Mutating a nanobody against ATP synthase subunit delta

The target is ATP synthase subunit delta from Alphaproteobacteria: MAQNGSEGPLLAGVAGRYALALYELAHDQGQVDDVAKNLDAFDALYRESDDLRRLVRSPAYSAAEQTAAVGALLDRAGISGLAANFIKLTADNRRLFALPGMIRAYREKVRESKGIIRAEVRVAEKPSDAVIEDIKASLRDVAKSEIDLDLHIDPSLIGGIVVKMGSRMVDASLRTKLNSIRLAMREAR

The starting nanobody, numbered sequentially along the chain, is: QVQLVESGGGSVQAGGSLRLSCAASGYSLSRLAVGWFRQAPGKEREGVAALVPAIDMTYYADSVKGRFTVSLDNAKNTVYLQMNSLKPEDTALYYCAANRNIFKRKLPPSSYSYWGQGTQVTVSA

Every structure and every effect on binding described here comes from computation, not from measurement.

The first variant makes two mutations in the nanobody, R31P and F103I. R31, in CDR1, forms salt bridges with the target's E24 and D28, while F103, in CDR3, rests against a largely greasy patch of A21, L22, L25, N85, F86 and L89. Predicted affinity falls sharply, and no binding mode is modelled with confidence. Lost charge pairing or poorer coverage of the patch could be responsible. The starting design remains the reference for comparison.

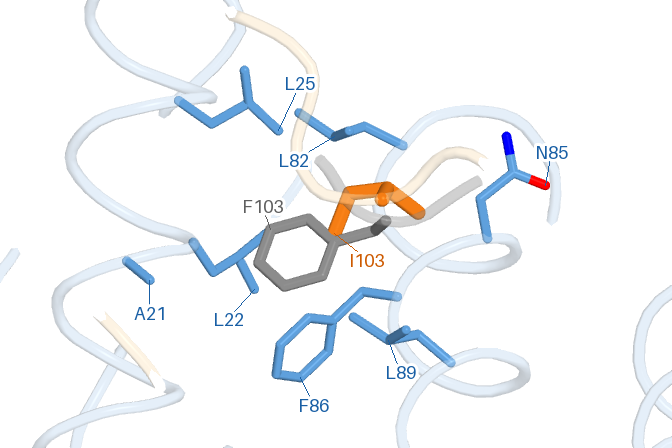
F103I beside target L22, L25, F86 and L89, with the old side chain gray, the new one orange and the target blue. The close-ups each come from a single predicted structure, whose polar contacts are dashed; only those that persist from model to model count as bonds in the text.

Next, F103I comes with R31T, I55V and K106T. In CDR2, I55 leans on the target's Y18, and in CDR3, K106 grazes its L89. The result is a large predicted loss, again with an uncertain complex. Shrinking two hydrophobic side chains while removing R31's charge plausibly weakens several contacts at once.

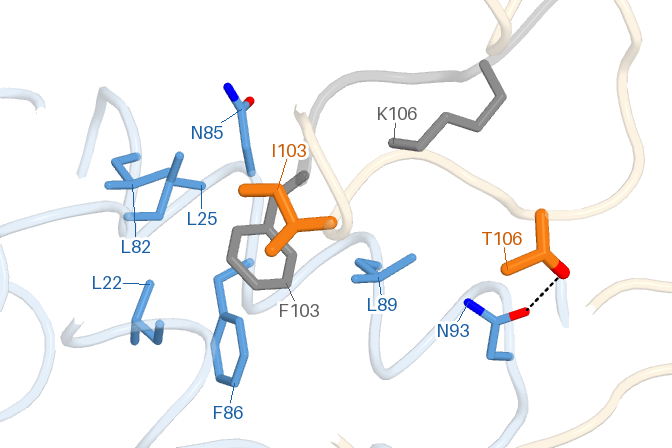
F103I and K106T, with target L25, F86, L89 and N93.

F103W is tried alongside D56N, R100K and N101S. Apart from F103, these residues only skim the target: D56 at R17, R100 at L25, and N101 at L25, L82 and N85. This variant scores far below the reference and cannot be placed reliably. Tryptophan may be too bulky for the patch, though it is not tested alone.

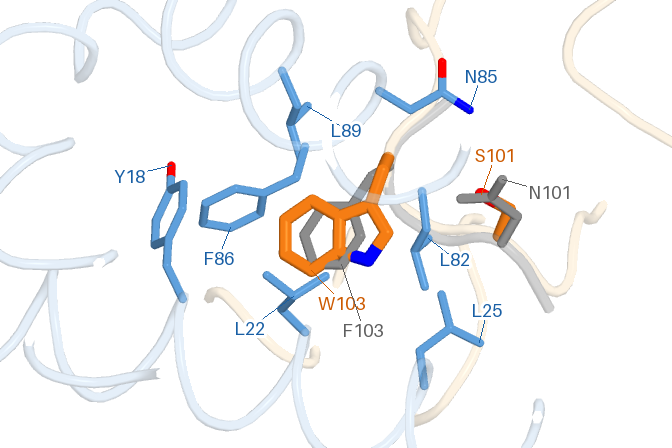
F103W and N101S, with target L22, L25, N85 and F86.

D56E and F103L revisit the light contact with target R17 and the ring on the greasy patch. Together they are predicted to be about neutral, so neither is kept. The longer E56 lies against R17 and forms a salt bridge with it. L103 contacts L25, L82, N85 and F86 but gives up A21, L22 and L89. A gain at one site may offset a loss at the other, or both may matter little.

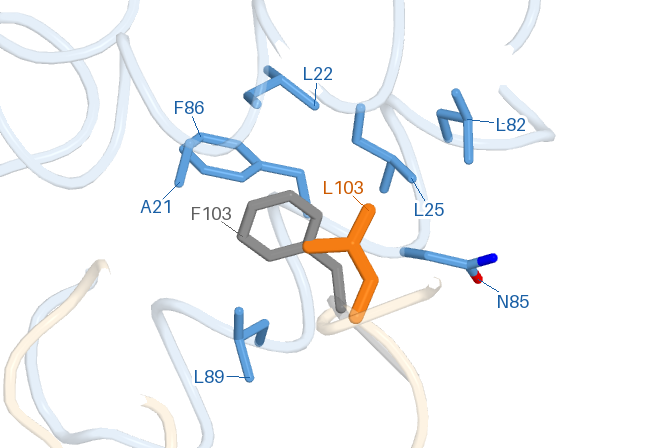
F103L among target A21, L22, L25, F86 and L89.

Another variant combines Y27R, R31L, I55H and F103H. Y27 brushes the target's D28, one of R31's acidic partners, while I55 and F103 supply nonpolar packing. Predicted affinity decreases steeply, leaving no trustworthy complex. Histidine is probably too polar for those packing roles, and leucine cannot keep R31's salt bridges.

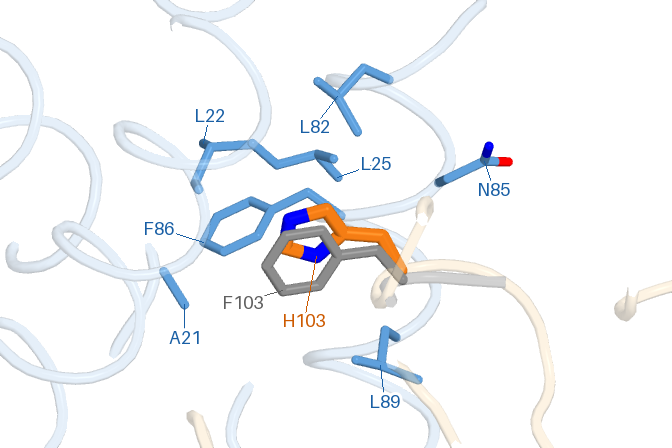
F103H, laid onto the earlier design's pose, with target L22, L25, F86 and L89.

Then come A54L, I55R, Y59F and F103Y. A54 sits lightly against the target's R17 and A21, next to I55 on Y18, and Y59 both contacts and hydrogen-bonds to N93. The set is predicted to be strongly deleterious, with no dependable binding mode. Possible costs include a positive charge near R17, the loss of Y59's hydroxyl and a new hydroxyl in the greasy patch.

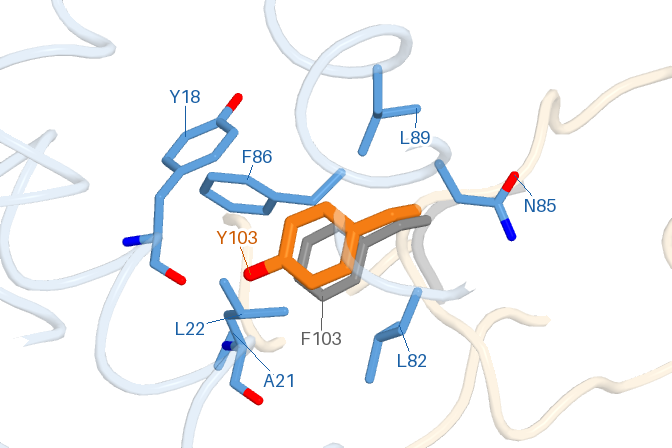
F103Y, laid onto the earlier design's pose, with target Y18, L22, F86 and L89.

I55S and R105K alter the residue on target Y18 and an arginine at the fringe of target D92. Predicted affinity drops a long way, and the model finds no convincing placement. Since R105K preserves the charge, the likelier cause is that small, polar serine cannot cover Y18's ring as isoleucine does.

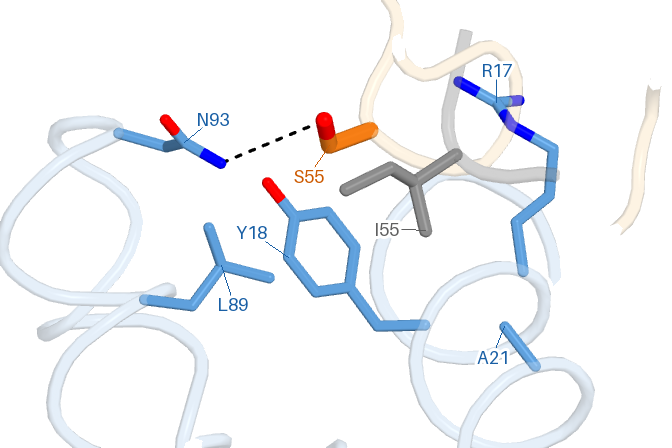
I55S near target R17, Y18 and A21.

A54K and K104R change two lightly engaged residues, one by the target's R17 and A21, the other by its L89. Predicted affinity rises, and this variant becomes the reference. K54 reaches E24 to form a salt bridge, while R104 merely grazes N85 and L89. The new charge pair is the natural explanation, although the two mutations are not separated.

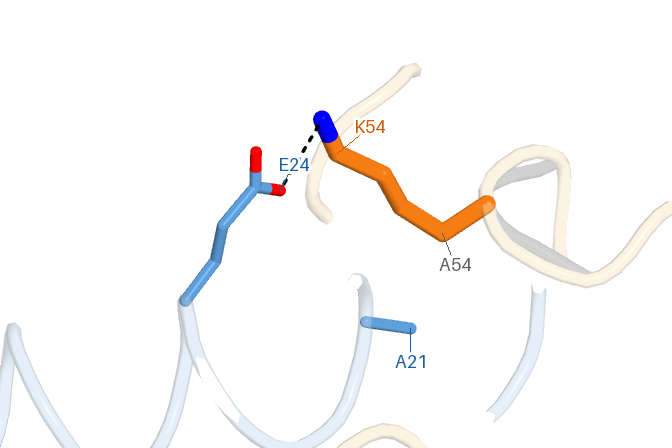
A54K with target A21 and E24.

On that background, M57D replaces a methionine lying against target N93, and I102F enlarges a residue loosely touching A21, L25 and L89. A large predicted loss follows, with no reliable complex to inspect. Short, charged aspartate may sacrifice methionine's packing without reaching a partner, but the phenylalanine could also contribute.

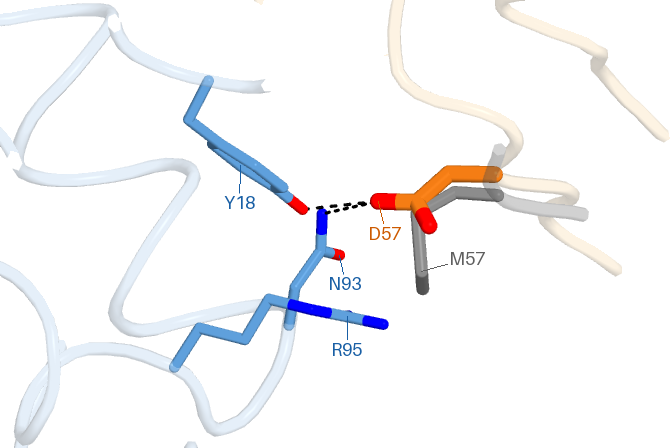
M57D near target Y18, N93 and R95.

In the current reference, N101 hydrogen-bonds to target N85 and R105 forms a salt bridge with target D92. With N101D and R105P, predicted affinity is essentially unchanged, and the reference stays. D101 keeps the hydrogen bond, while P105 makes no lasting contact, suggesting that the bridge to D92 is dispensable here.

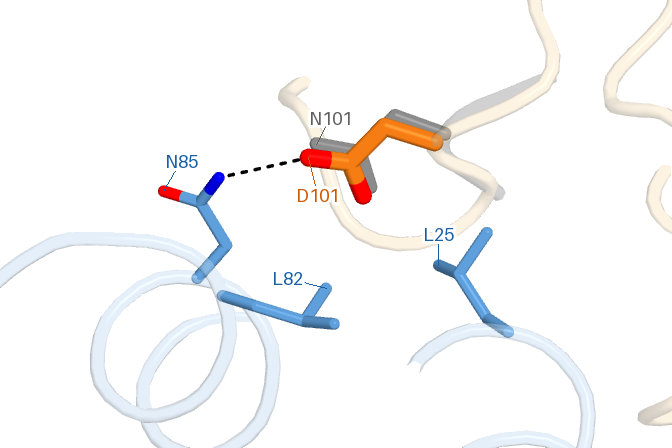
N101D with target L25, L82 and N85.

N101D returns with Y59F, R100M and F103I, at positions that meet the target's N85, N93, L25 and greasy patch, respectively. The variant scores well below the reference, and its placement is uncertain. Because N101D was tolerated before, suspicion falls on the others, particularly F103I, which has appeared only in variants with large predicted losses.

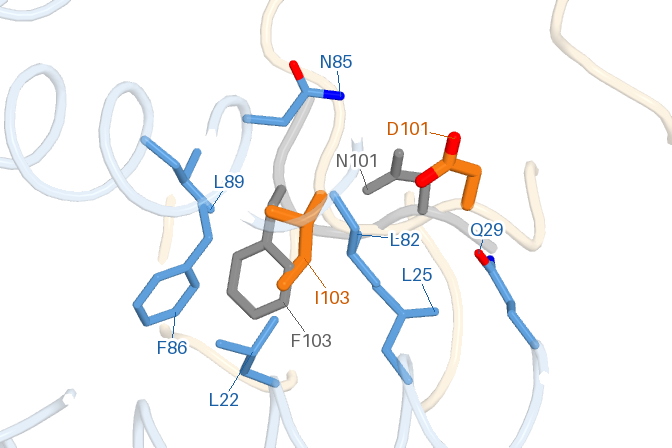
F103I and N101D, with target L25, Q29, N85 and F86.

R100K and L107T act at the margins: R100 just reaches target L25, and L107 has no persistent contact. Predicted affinity increases, and both are carried forward. Their own contacts stay the same. Elsewhere, the nanobody's M57 gains target L89, while Y59 loses N93 and R105 loses its bridge to D92. These shifts do not explain the gain.

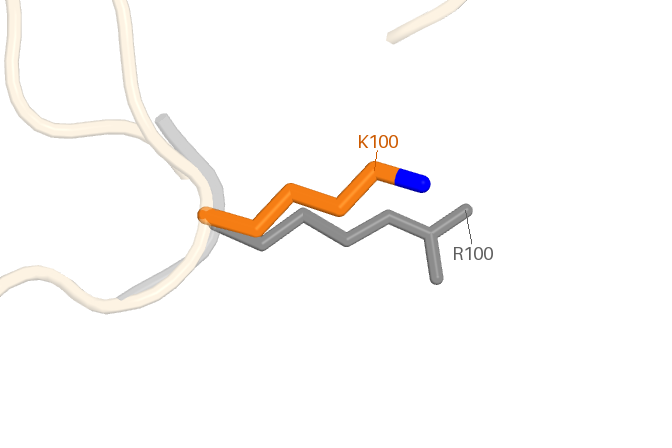
R100K, with no target residue close enough to be drawn.

M57I and R105H follow, with M57 now resting on target L89 and N93, and R105 only brushing D92. The pair is predicted to be highly deleterious. Yet I57 keeps both partners, and H105 lightly touches L89 and D92. The contacts offer no clear reason, though branched isoleucine might fit less well than flexible methionine.

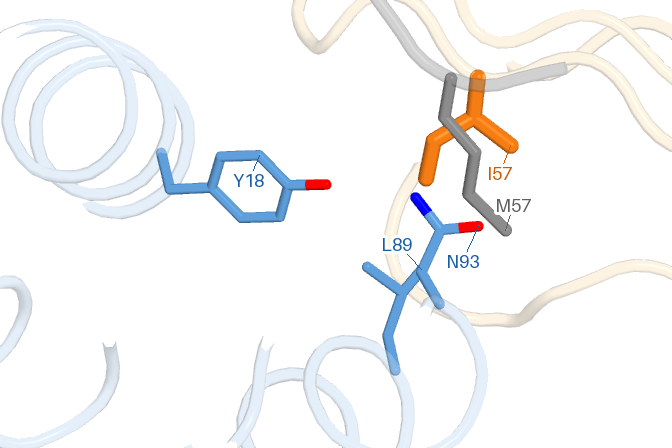
M57I with target Y18, L89 and N93.

R31A and K54M remove two positive charges. At this stage R31 only skims target D28, while K54 pairs with E24. Predicted affinity falls by a wide margin. A31 has no stable contact, and M54 settles against A21 with no salt bridge. This suggests that the target's acidic edge needs a positive partner, for which extra nonpolar contact is a poor substitute.

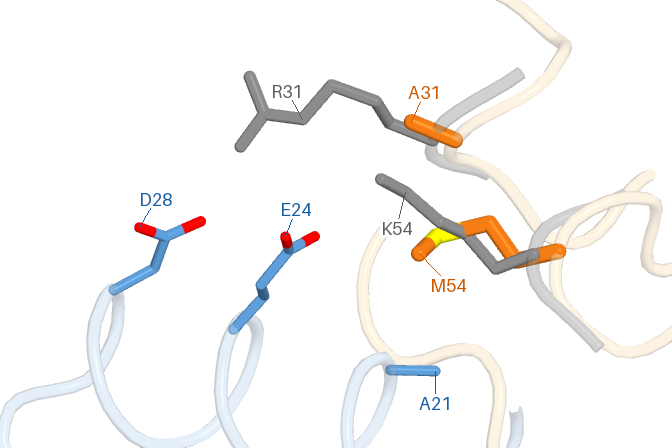
K54M and R31A, with target A21, E24 and D28.

D56E, M57E, I102Y and K106P are made together. D56 grazes target R17, M57 lies on L89 and N93, I102 loosely meets A21, L25 and L89, and K106 skims L89. This variant scores above the reference and replaces it. E56 again forms a salt bridge with R17. E57 contacts Y18 and N93, hydrogen-bonds to Y18 and pairs with R95, perhaps reaching where aspartate could not. Y102 covers A21 and L25 and hydrogen-bonds to A21's backbone, which phenylalanine's side chain cannot do. P106 remains marginal. Elsewhere, the nanobody's Y59 regains N93, N101 hydrogen-bonds to Q29, and F103 loses L25. No single mutation can be given the credit.

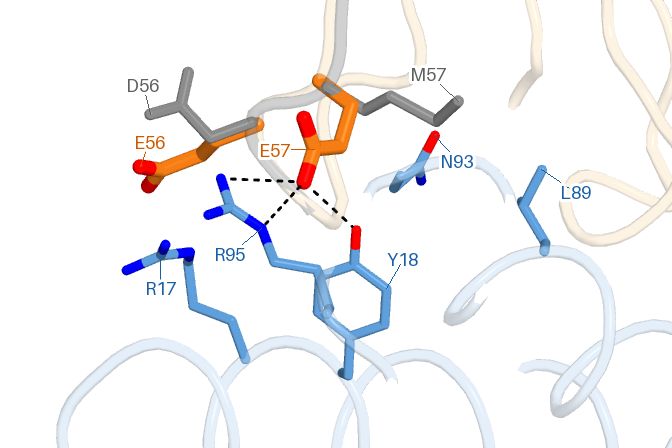
M57E and D56E, with target R17, Y18, N93 and R95.

That variant is the best overall, carrying A54K, D56E, M57E, R100K, I102Y, K104R, K106P and L107T. Its predicted affinity is far above that of the starting design, and its interface is modelled with confidence.

Its sequence is: QVQLVESGGGSVQAGGSLRLSCAASGYSLSRLAVGWFRQAPGKEREGVAALVPKIEETYYADSVKGRFTVSLDNAKNTVYLQMNSLKPEDTALYYCAANKNYFRRPTPPSSYSYWGQGTQVTVSA

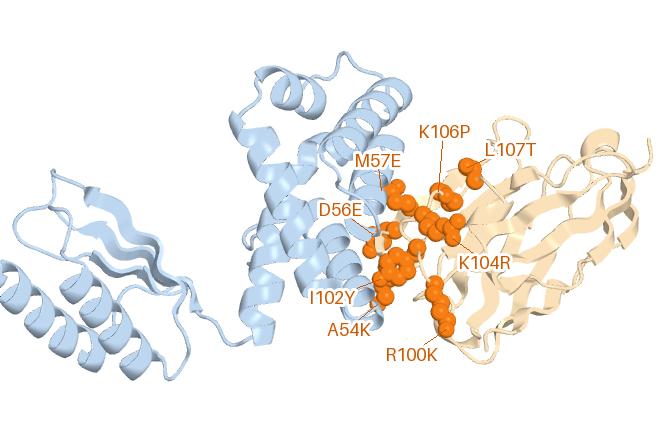
The final complex, with the target pale blue, the nanobody pale orange and side chains that differ from the start as orange spheres.

Against this target, the predictions favor a hydrophobic center ringed by matched charges. The center is the nanobody's F103 on target A21, L22, L82, N85, F86 and L89, supported by I55 on Y18 and a tyrosine at 102 on A21 and L25. Around it, they favor positive residues at 31 and 54, facing D28 and E24, and glutamates at 56 and 57, facing R17 and R95. Y59 and N101 add hydrogen bonds to N93 and Q29, while R105's bridge to D92 appears optional.

The predictions discourage replacing I55, removing the positive charges at 31 and 54, and putting aspartate or isoleucine at 57. At 103, leucine is the only replacement seen without a large predicted loss. Every variant combines mutations, so these position-by-position preferences remain inferences.